The target is a DUF3231 family protein from Bacillales, modelled with this sequence: MLNVLETFLDSMKSTAVQDEDQPLHVGEVMACWIYLAGLELAKVAVQAGINTTTDNELKAILEEDLKLGTSQRKRLHDFMIKEGITLPPAPEDMPISDPNSIPLGVKLTDNVIANELSLKIVSLIMRAAGAASESIRTDVGLLFIQFQAEKLAFANRLKHLMRKRGWIKVPPFYVPPGSQQQ

The starting design is a 72-residue minibinder: SDAESLRAILDYARRQYYDEGNPKKASEAGLTVIAELAALEDEDDDELEKIFLETISLLKEIRKNDPGFSIL

Co-folded model of the target and the binder:
Amino acid sequence: MLNVLETFLDSMKSTAVQDEDQPLHVGEVMACWIYLAGLELAKVAVQAGINTTTDNELKAILEEDLKLGTSQRKRLHDFMIKEGITLPPAPEDMPISDPNSIPLGVKLTDNVIANELSLKIVSLIMRAAGAASESIRTDVGLLFIQFQAEKLAFANRLKHLMRKRGWIKVPPFYVPPGSQQQ
Amino acid sequence: SDAESLRAILDYARRQYYDEGNPKKASEAGLTVIAELAALEDEDDDELEKIFLETISLLKEIRKNDPGFSIL
Repeated sequence: MLNVLETFLDSMKSTAVQDEDQPLHVGEVMACWIYLAGLELAKVAVQAGINTTTDNELKAILEEDLKLGTSQRKRLHDFMIKEGITLPPAPEDMPISDPNSIPLGVKLTDNVIANELSLKIVSLIMRAAGAASESIRTDVGLLFIQFQAEKLAFANRLKHLMRKRGWIKVPPFYVPPGSQQQ
Repeated sequence: SDAESLRAILDYARRQYYDEGNPKKASEAGLTVIAELAALEDEDDDELEKIFLETISLLKEIRKNDPGFSIL
């Protein structure tokens, strides 16, 4: 991590202590609620993927995101409780199941599991960016900057596996008019 | 490279702010650059440091002119 970036983040932590007692605006409250709801849904999808895949590397990536999501849910949950924000309903956890027992008509392929996870991760990244951008309280802004950075780092690791497996859909390269050889 | 990708995002953020008059999209893109830099394990890269400082300067200007769109 760049030294100037570390200094900036430390400055935000100091400022967050100074303004954390100010009221949250409705946009900050909604951002917390929506992000936590998104994390709860992503958890279920990750749990289903863990139960489905027989690819050990995909399973490890899914378990990594489950651990990361658990960390973010705890941090956001504890913040929301402290601030008196109503929590969104949480879906039930997926039971552990044998991947070899899933009927063919309902068993998702590893390609689909990885691509659906990628879409959910991108959605959370975009929501975190919006939340941080519209934050007035520094502690809220810092929280969502950290969430965004953590999901971006994970997304890069997921993308590496997806390239290795051929699960990334690559559109045809654009050939501008007048650049072709014929 | 990571620097070329982040420079492109910063250039997009500048266009959104100065050309399109969209402080929300500019602030979101600027904060994305910060988050991507925080996600990198790279150290002591002069171009990444320049990108960081330019991004902070943009976010401070947005906060000054449009205080609901940046935490800086």

The site is largely helical. The binder's second helix lies against target residues from Gly130 to Ala153, while its third helix meets the target's hydrophobic Leu2, Val4, Leu5 and Phe8. The binder's C-terminal loop adds a backbone hydrogen bond to target Ser133.

All structures and outcomes described here are computed predictions, plausible but untested by experiment. Each design makes one replacement in the reference, the best sequence up to that point, which is initially the starting design.

## Design 1: T32S

Binder Thr32, in the second helix, hydrogen-bonds to target Gln148. With T32S in place, the binder is predicted to match the reference, which stays unchanged. Serine keeps the bond, suggesting that threonine's methyl group adds little.

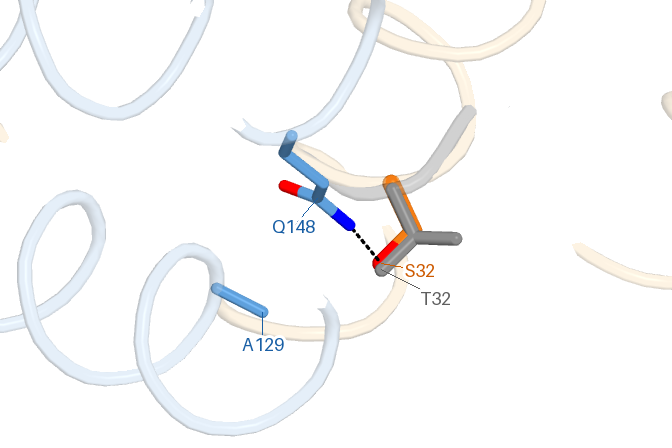
T32S beside target Ala129 and Gln148, with the old side chain gray, the new one orange and target residues blue. The close-ups each come from a single predicted structure, whose polar contacts are dashed; some don't hold up in repeat predictions, and the text doesn't count them.

## Design 2: G68N

Binder Gly68, in the C-terminal loop, only grazes target Ser133, Glu134 and Ile136. G68N gives a better predicted binder and becomes the reference. Asparagine makes equally little contact, but neighbouring Phe69 now rests against target Glu134. Replacing flexible glycine may steady the loop.

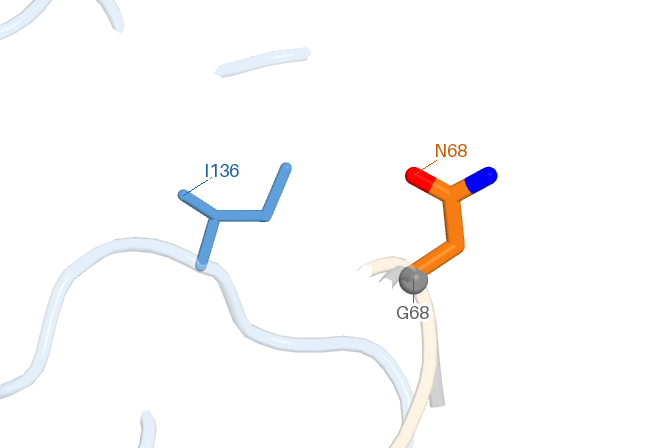
G68N beside target Ile136.

## Design 3: A39Y

Binder Ala39, in the second helix, sits against target Ala153. By the model's reckoning, the A39Y variant is a weaker binder than the reference, so alanine stays. Tyrosine cannot be placed reliably; its ring is probably too large where the helices approach closely.

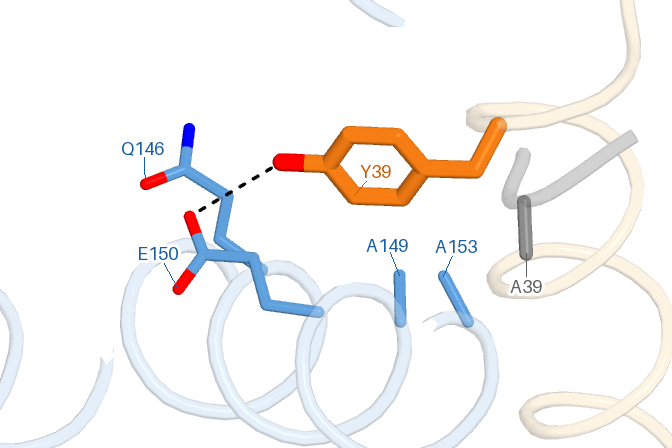
A39Y with target Gln146, Ala149, Glu150 and Ala153.

## Design 4: A35Y

One turn earlier, binder Ala35 contacts target Gln148 and Ala149. With A35Y in place, the binder is expected to fall far short of the reference, and the replacement is dropped. No dependable binding geometry emerges, plausibly because a ring cannot fit a space suited to a methyl group.

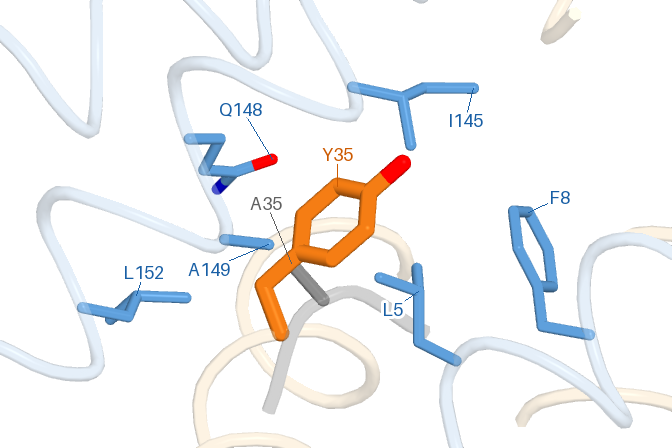
A35Y among target Leu5, Phe8, Ile145, Gln148, Ala149 and Leu152.

## Design 5: E41N

Binder Glu41, in the loop after the second helix, has no consistent target contact. E41N yields a worse predicted binder and is set aside. Its placement is uncertain, and the contacts do not explain the decline.

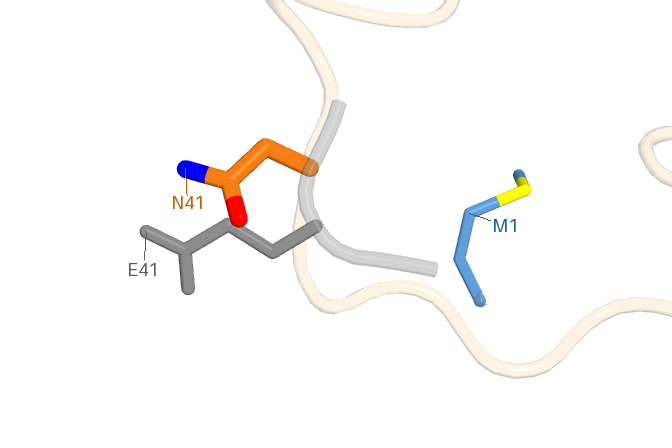
E41N near target Met1.

## Design 6: A38I

Binder Ala38, in the second helix, touches target Leu5. The model rates the A38I variant a stronger binder than the reference, and it is carried forward. Isoleucine keeps that contact and reaches target Leu9 and Ala149, probably filling hydrophobic space that alanine leaves empty.

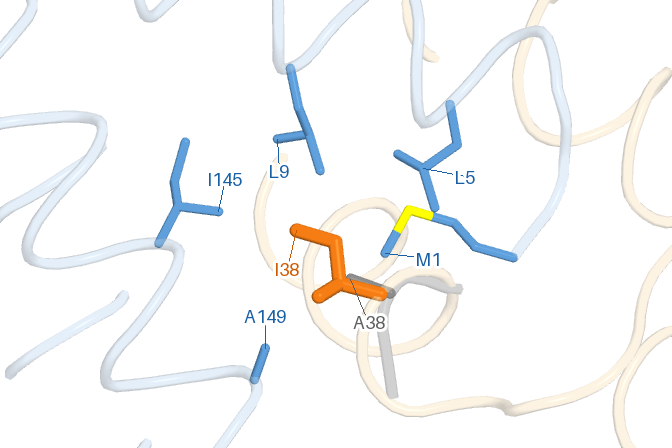
A38I among target Met1, Leu5, Leu9, Ile145 and Ala149.

## Design 7: L31V

Binder Leu31, in the second helix, lies against target Ala132, Ser133 and Ile145. With L31V in place, the binder is predicted to outbind the reference by a wide margin, and succeeds it.

Valine keeps the contacts with Ser133 and Ile145, while binder Ile71 picks up target Ala132 and binder Ile34 reaches target Ile145. Contacts of binder Glu43 with target Met1 and binder Ile71 with target Ser135 disappear. The shorter side chain may let the surrounding residues seat more closely.

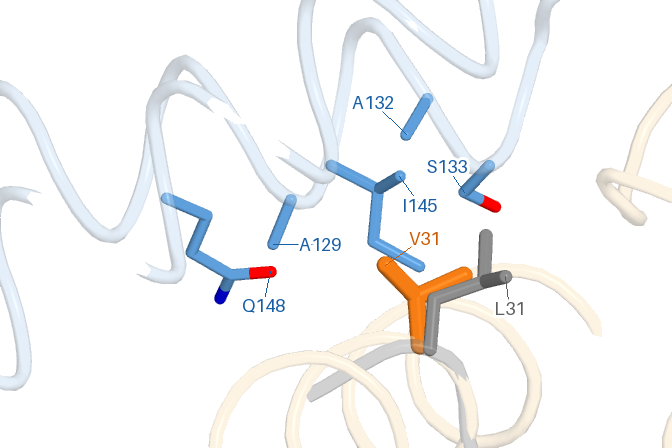
L31V among target Ala129, Ala132, Ser133, Ile145 and Gln148.

## Design 8: T32R

Binder Thr32, the hydrogen-bond partner of target Gln148, here becomes a long, charged arginine. T32R brings no appreciable change in predicted binding and is not retained. Arginine merely brushes target Ile125, Gln148 and Leu152, and binder Ile71 loses target Gly141. The hydrogen bond therefore seems dispensable.

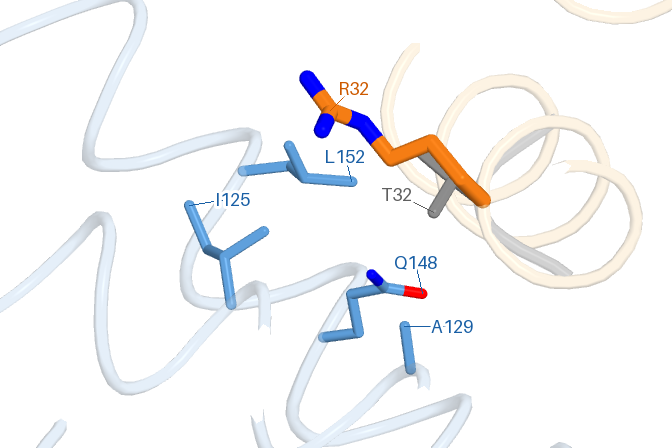
T32R with target Ile125, Ala129, Gln148 and Leu152.

## Design 9: L37G

Binder Leu37, in the second helix, makes marginal contact with target Leu2 and Leu5. As modelled, the L37G variant binds far more weakly than the reference, so leucine stays.

Glycine has no lasting target contact. Binder Ser27 and Glu28 gain backbone hydrogen bonds to target Ser133, and binder Val31 reaches target Ala132, but binder Leu48 and Phe52 lose target Leu2 and Phe8, respectively. Glycine probably destabilizes the helix and removes support for nearby hydrophobic packing.

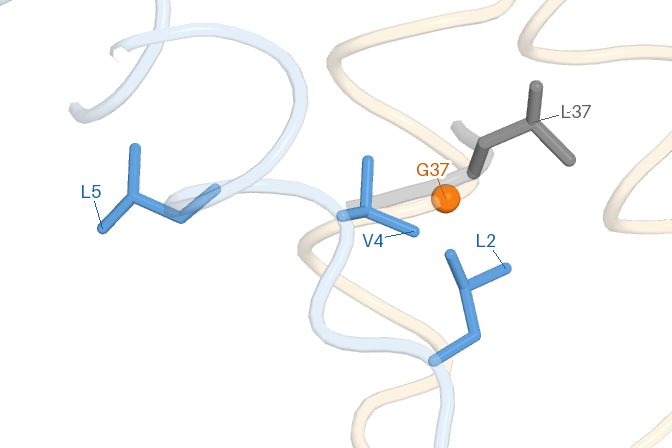
L37G with target Leu2, Val4 and Leu5.

## Design 10: I38V

Binder Ile38 contacts target Leu5, Leu9, Ile145 and Ala149 in the reference. With I38V in place, predicted binding falls far below the reference, and isoleucine is kept. Valine, one carbon smaller, loses target Ile145, as do binder Val31 and Ile34. Isoleucine's reach may hold this whole cluster together, consistent with its advantage over alanine.

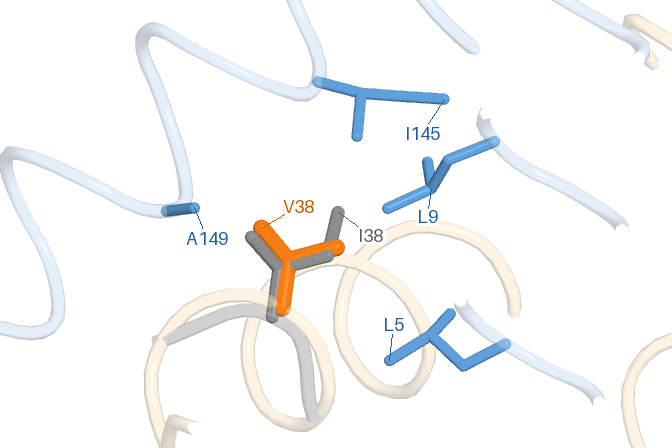
I38V among target Leu5, Leu9, Ile145 and Ala149.

## Design 11: F69Y

Binder Phe69, in the C-terminal loop, rests on target Glu134. F69Y leaves computed binding about the same, and the reference stands. Tyrosine preserves the contact, and its hydroxyl apparently contributes little.

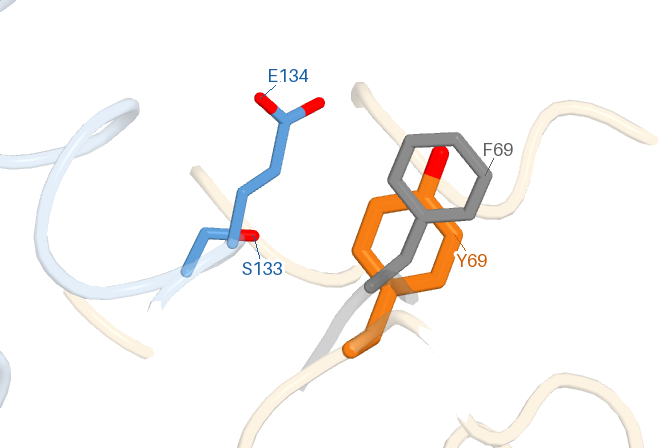
F69Y beside target Ser133 and Glu134.

## Design 12: R63E

Binder Arg63, in the third helix, has no persistent target contact. The model judges the R63E variant a far weaker binder than the reference, and it is discarded.

Glutamate also lacks a target partner, yet binder Ser27 loses its hydrogen bond to target Ser133, and binder Ile34 and Phe69 lose target Ile145 and Glu134. The charge reversal may act indirectly, disturbing the binder's own electrostatics or its approach to the acidic Glu134.

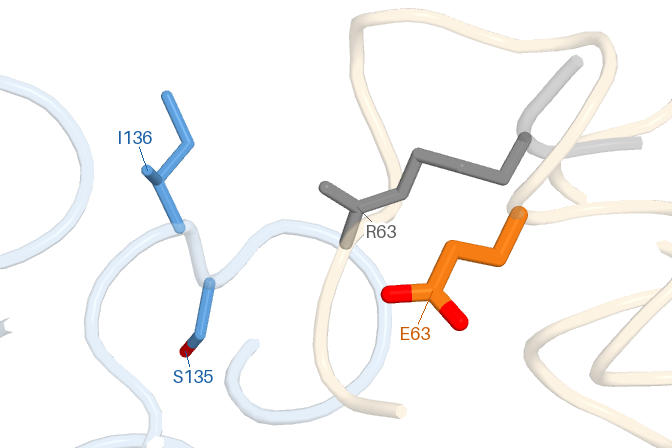
R63E with target Ser135 and Ile136.

## Design 13: A35V

Binder Ala35, facing target Gln148 and Ala149, here gains two methyl groups. With A35V in place, the binder is predicted to greatly underperform the reference, which is retained. As with tyrosine, the bound arrangement is uncertain. Even modest added bulk seems too much here.

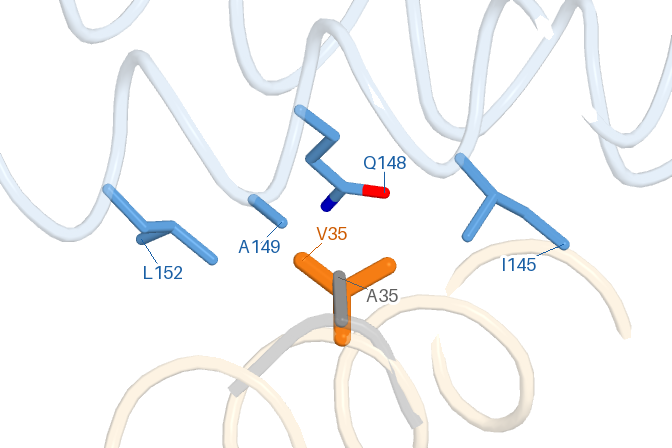
A35V with target Ile145, Gln148, Ala149 and Leu152.

## Design 14: L37F

Binder Leu37, at the fringe of target Leu2 and Leu5, becomes aromatic. L37F produces no clear change in predicted binding and is not adopted. Phenylalanine settles against target Leu2, and binder Leu53 reaches target Val4. Alongside the glycine result, this suggests that either large hydrophobic residue supplies enough support.

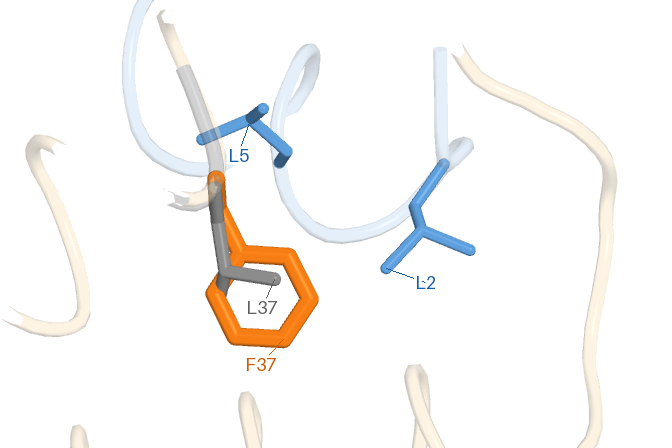
L37F beside target Leu2 and Leu5.

## Design 15: D45S

Binder Asp45, in the loop before the third helix, lightly touches target Leu2. By the model's estimate, the D45S variant binds about as well as the reference, which stands. Serine is equally peripheral, and a new contact between binder Asp44 and target Leu2 brings no evident benefit.

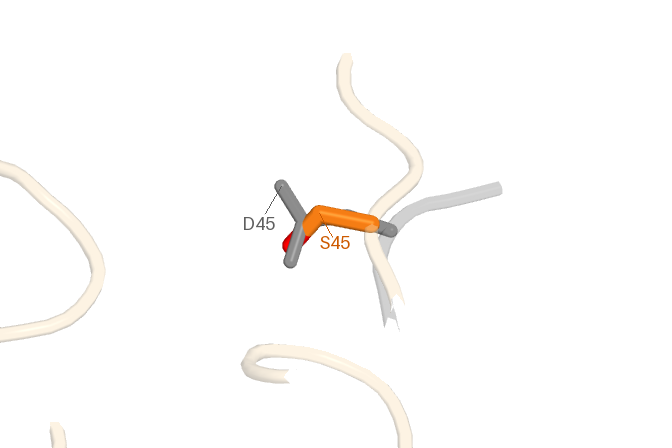
D45S, with no target residue near enough to draw.

## Design 16: I71A

Binder Ile71, in the C-terminal loop, contacts target Met12, Ala132, Gly141 and Ile145. With I71A in place, the binder is expected to match the reference, so isoleucine remains.

Alanine instead touches target Ile136 and forms a backbone-to-backbone hydrogen bond with target Ser135. Binder Asp42 forms another with target Leu2, and binder Leu72 reaches target Met12. These gains may offset the lost packing.

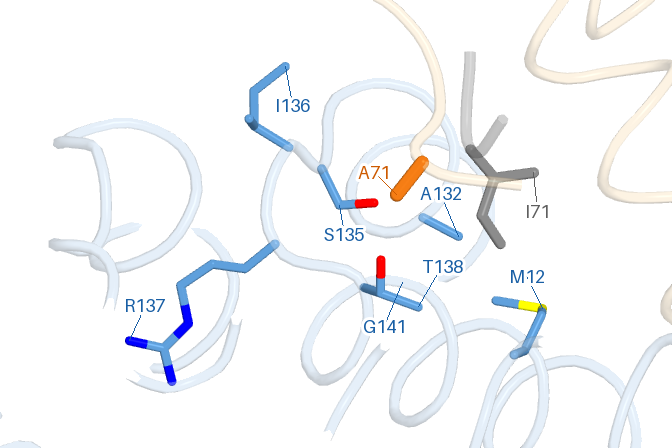
I71A with target Met12, Ala132, Ser135, Ile136 and Gly141.

## Design 17: V31Y

Binder Val31 sits against target Ser133 and Ile145. V31Y gives a far worse predicted binder and is rejected. Tyrosine adds target Ala132, while binder Ile71 shifts from that residue to target Ser135 and Ile136, and binder Ile34 loses target Ile145. This resembles the leucine arrangement, suggesting that bulk here crowds out neighbouring contacts.

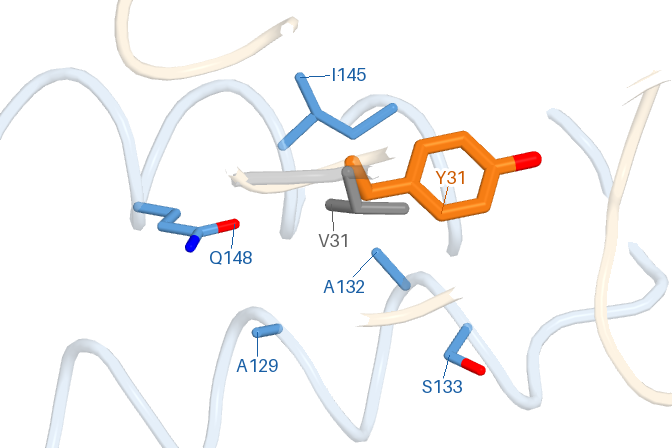
V31Y among target Ala129, Ala132, Ser133, Ile145 and Gln148.

## The final design and the target's preferences

The best design carries L31V/A38I/G68N and is predicted to bind far better than the start, with a confidently modelled interface: SDAESLRAILDYARRQYYDEGNPKKASEAGVTVIAELIALEDEDDDELEKIFLETISLLKEIRKNDPNFSIL

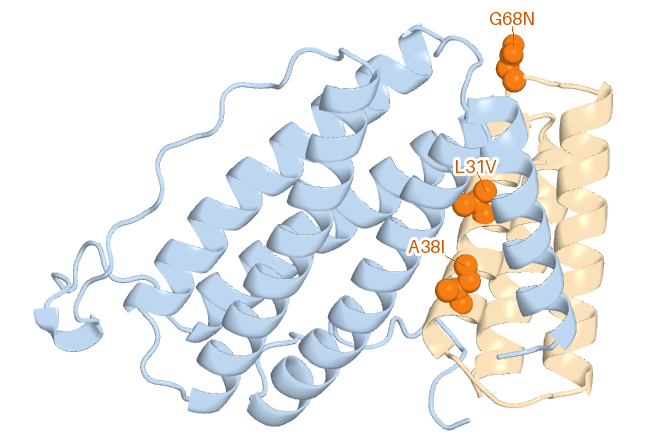
The final complex, with the target pale blue, the binder pale orange and the side chains of L31V/A38I/G68N as orange spheres.

The predictions favor a closely fitted hydrophobic face on the binder's second helix: compact valine at 31, isoleucine at 38 spanning target Leu5, Leu9, Ile145 and Ala149, and alanine at 35 and 39. They also favor a large hydrophobic residue at binder position 37, glutamate over asparagine at 41, arginine over glutamate at 63, and asparagine over glycine at 68, although these positions make little direct contact.

The modelled interface also includes a salt bridge from binder Lys24 to target Glu134, hydrogen bonds from binder Ser27 and Ser70 to target Ser133, and packing of binder Leu48, Phe52 and Ile56 against the target's N-terminal segment, none of which is varied here. Binder positions 32, 45, 69 and 71 tolerate the replacements tried. The predictions argue most strongly against added bulk at 31 or 35, shortening Ile38, glycine at 37 and charge reversal at 63.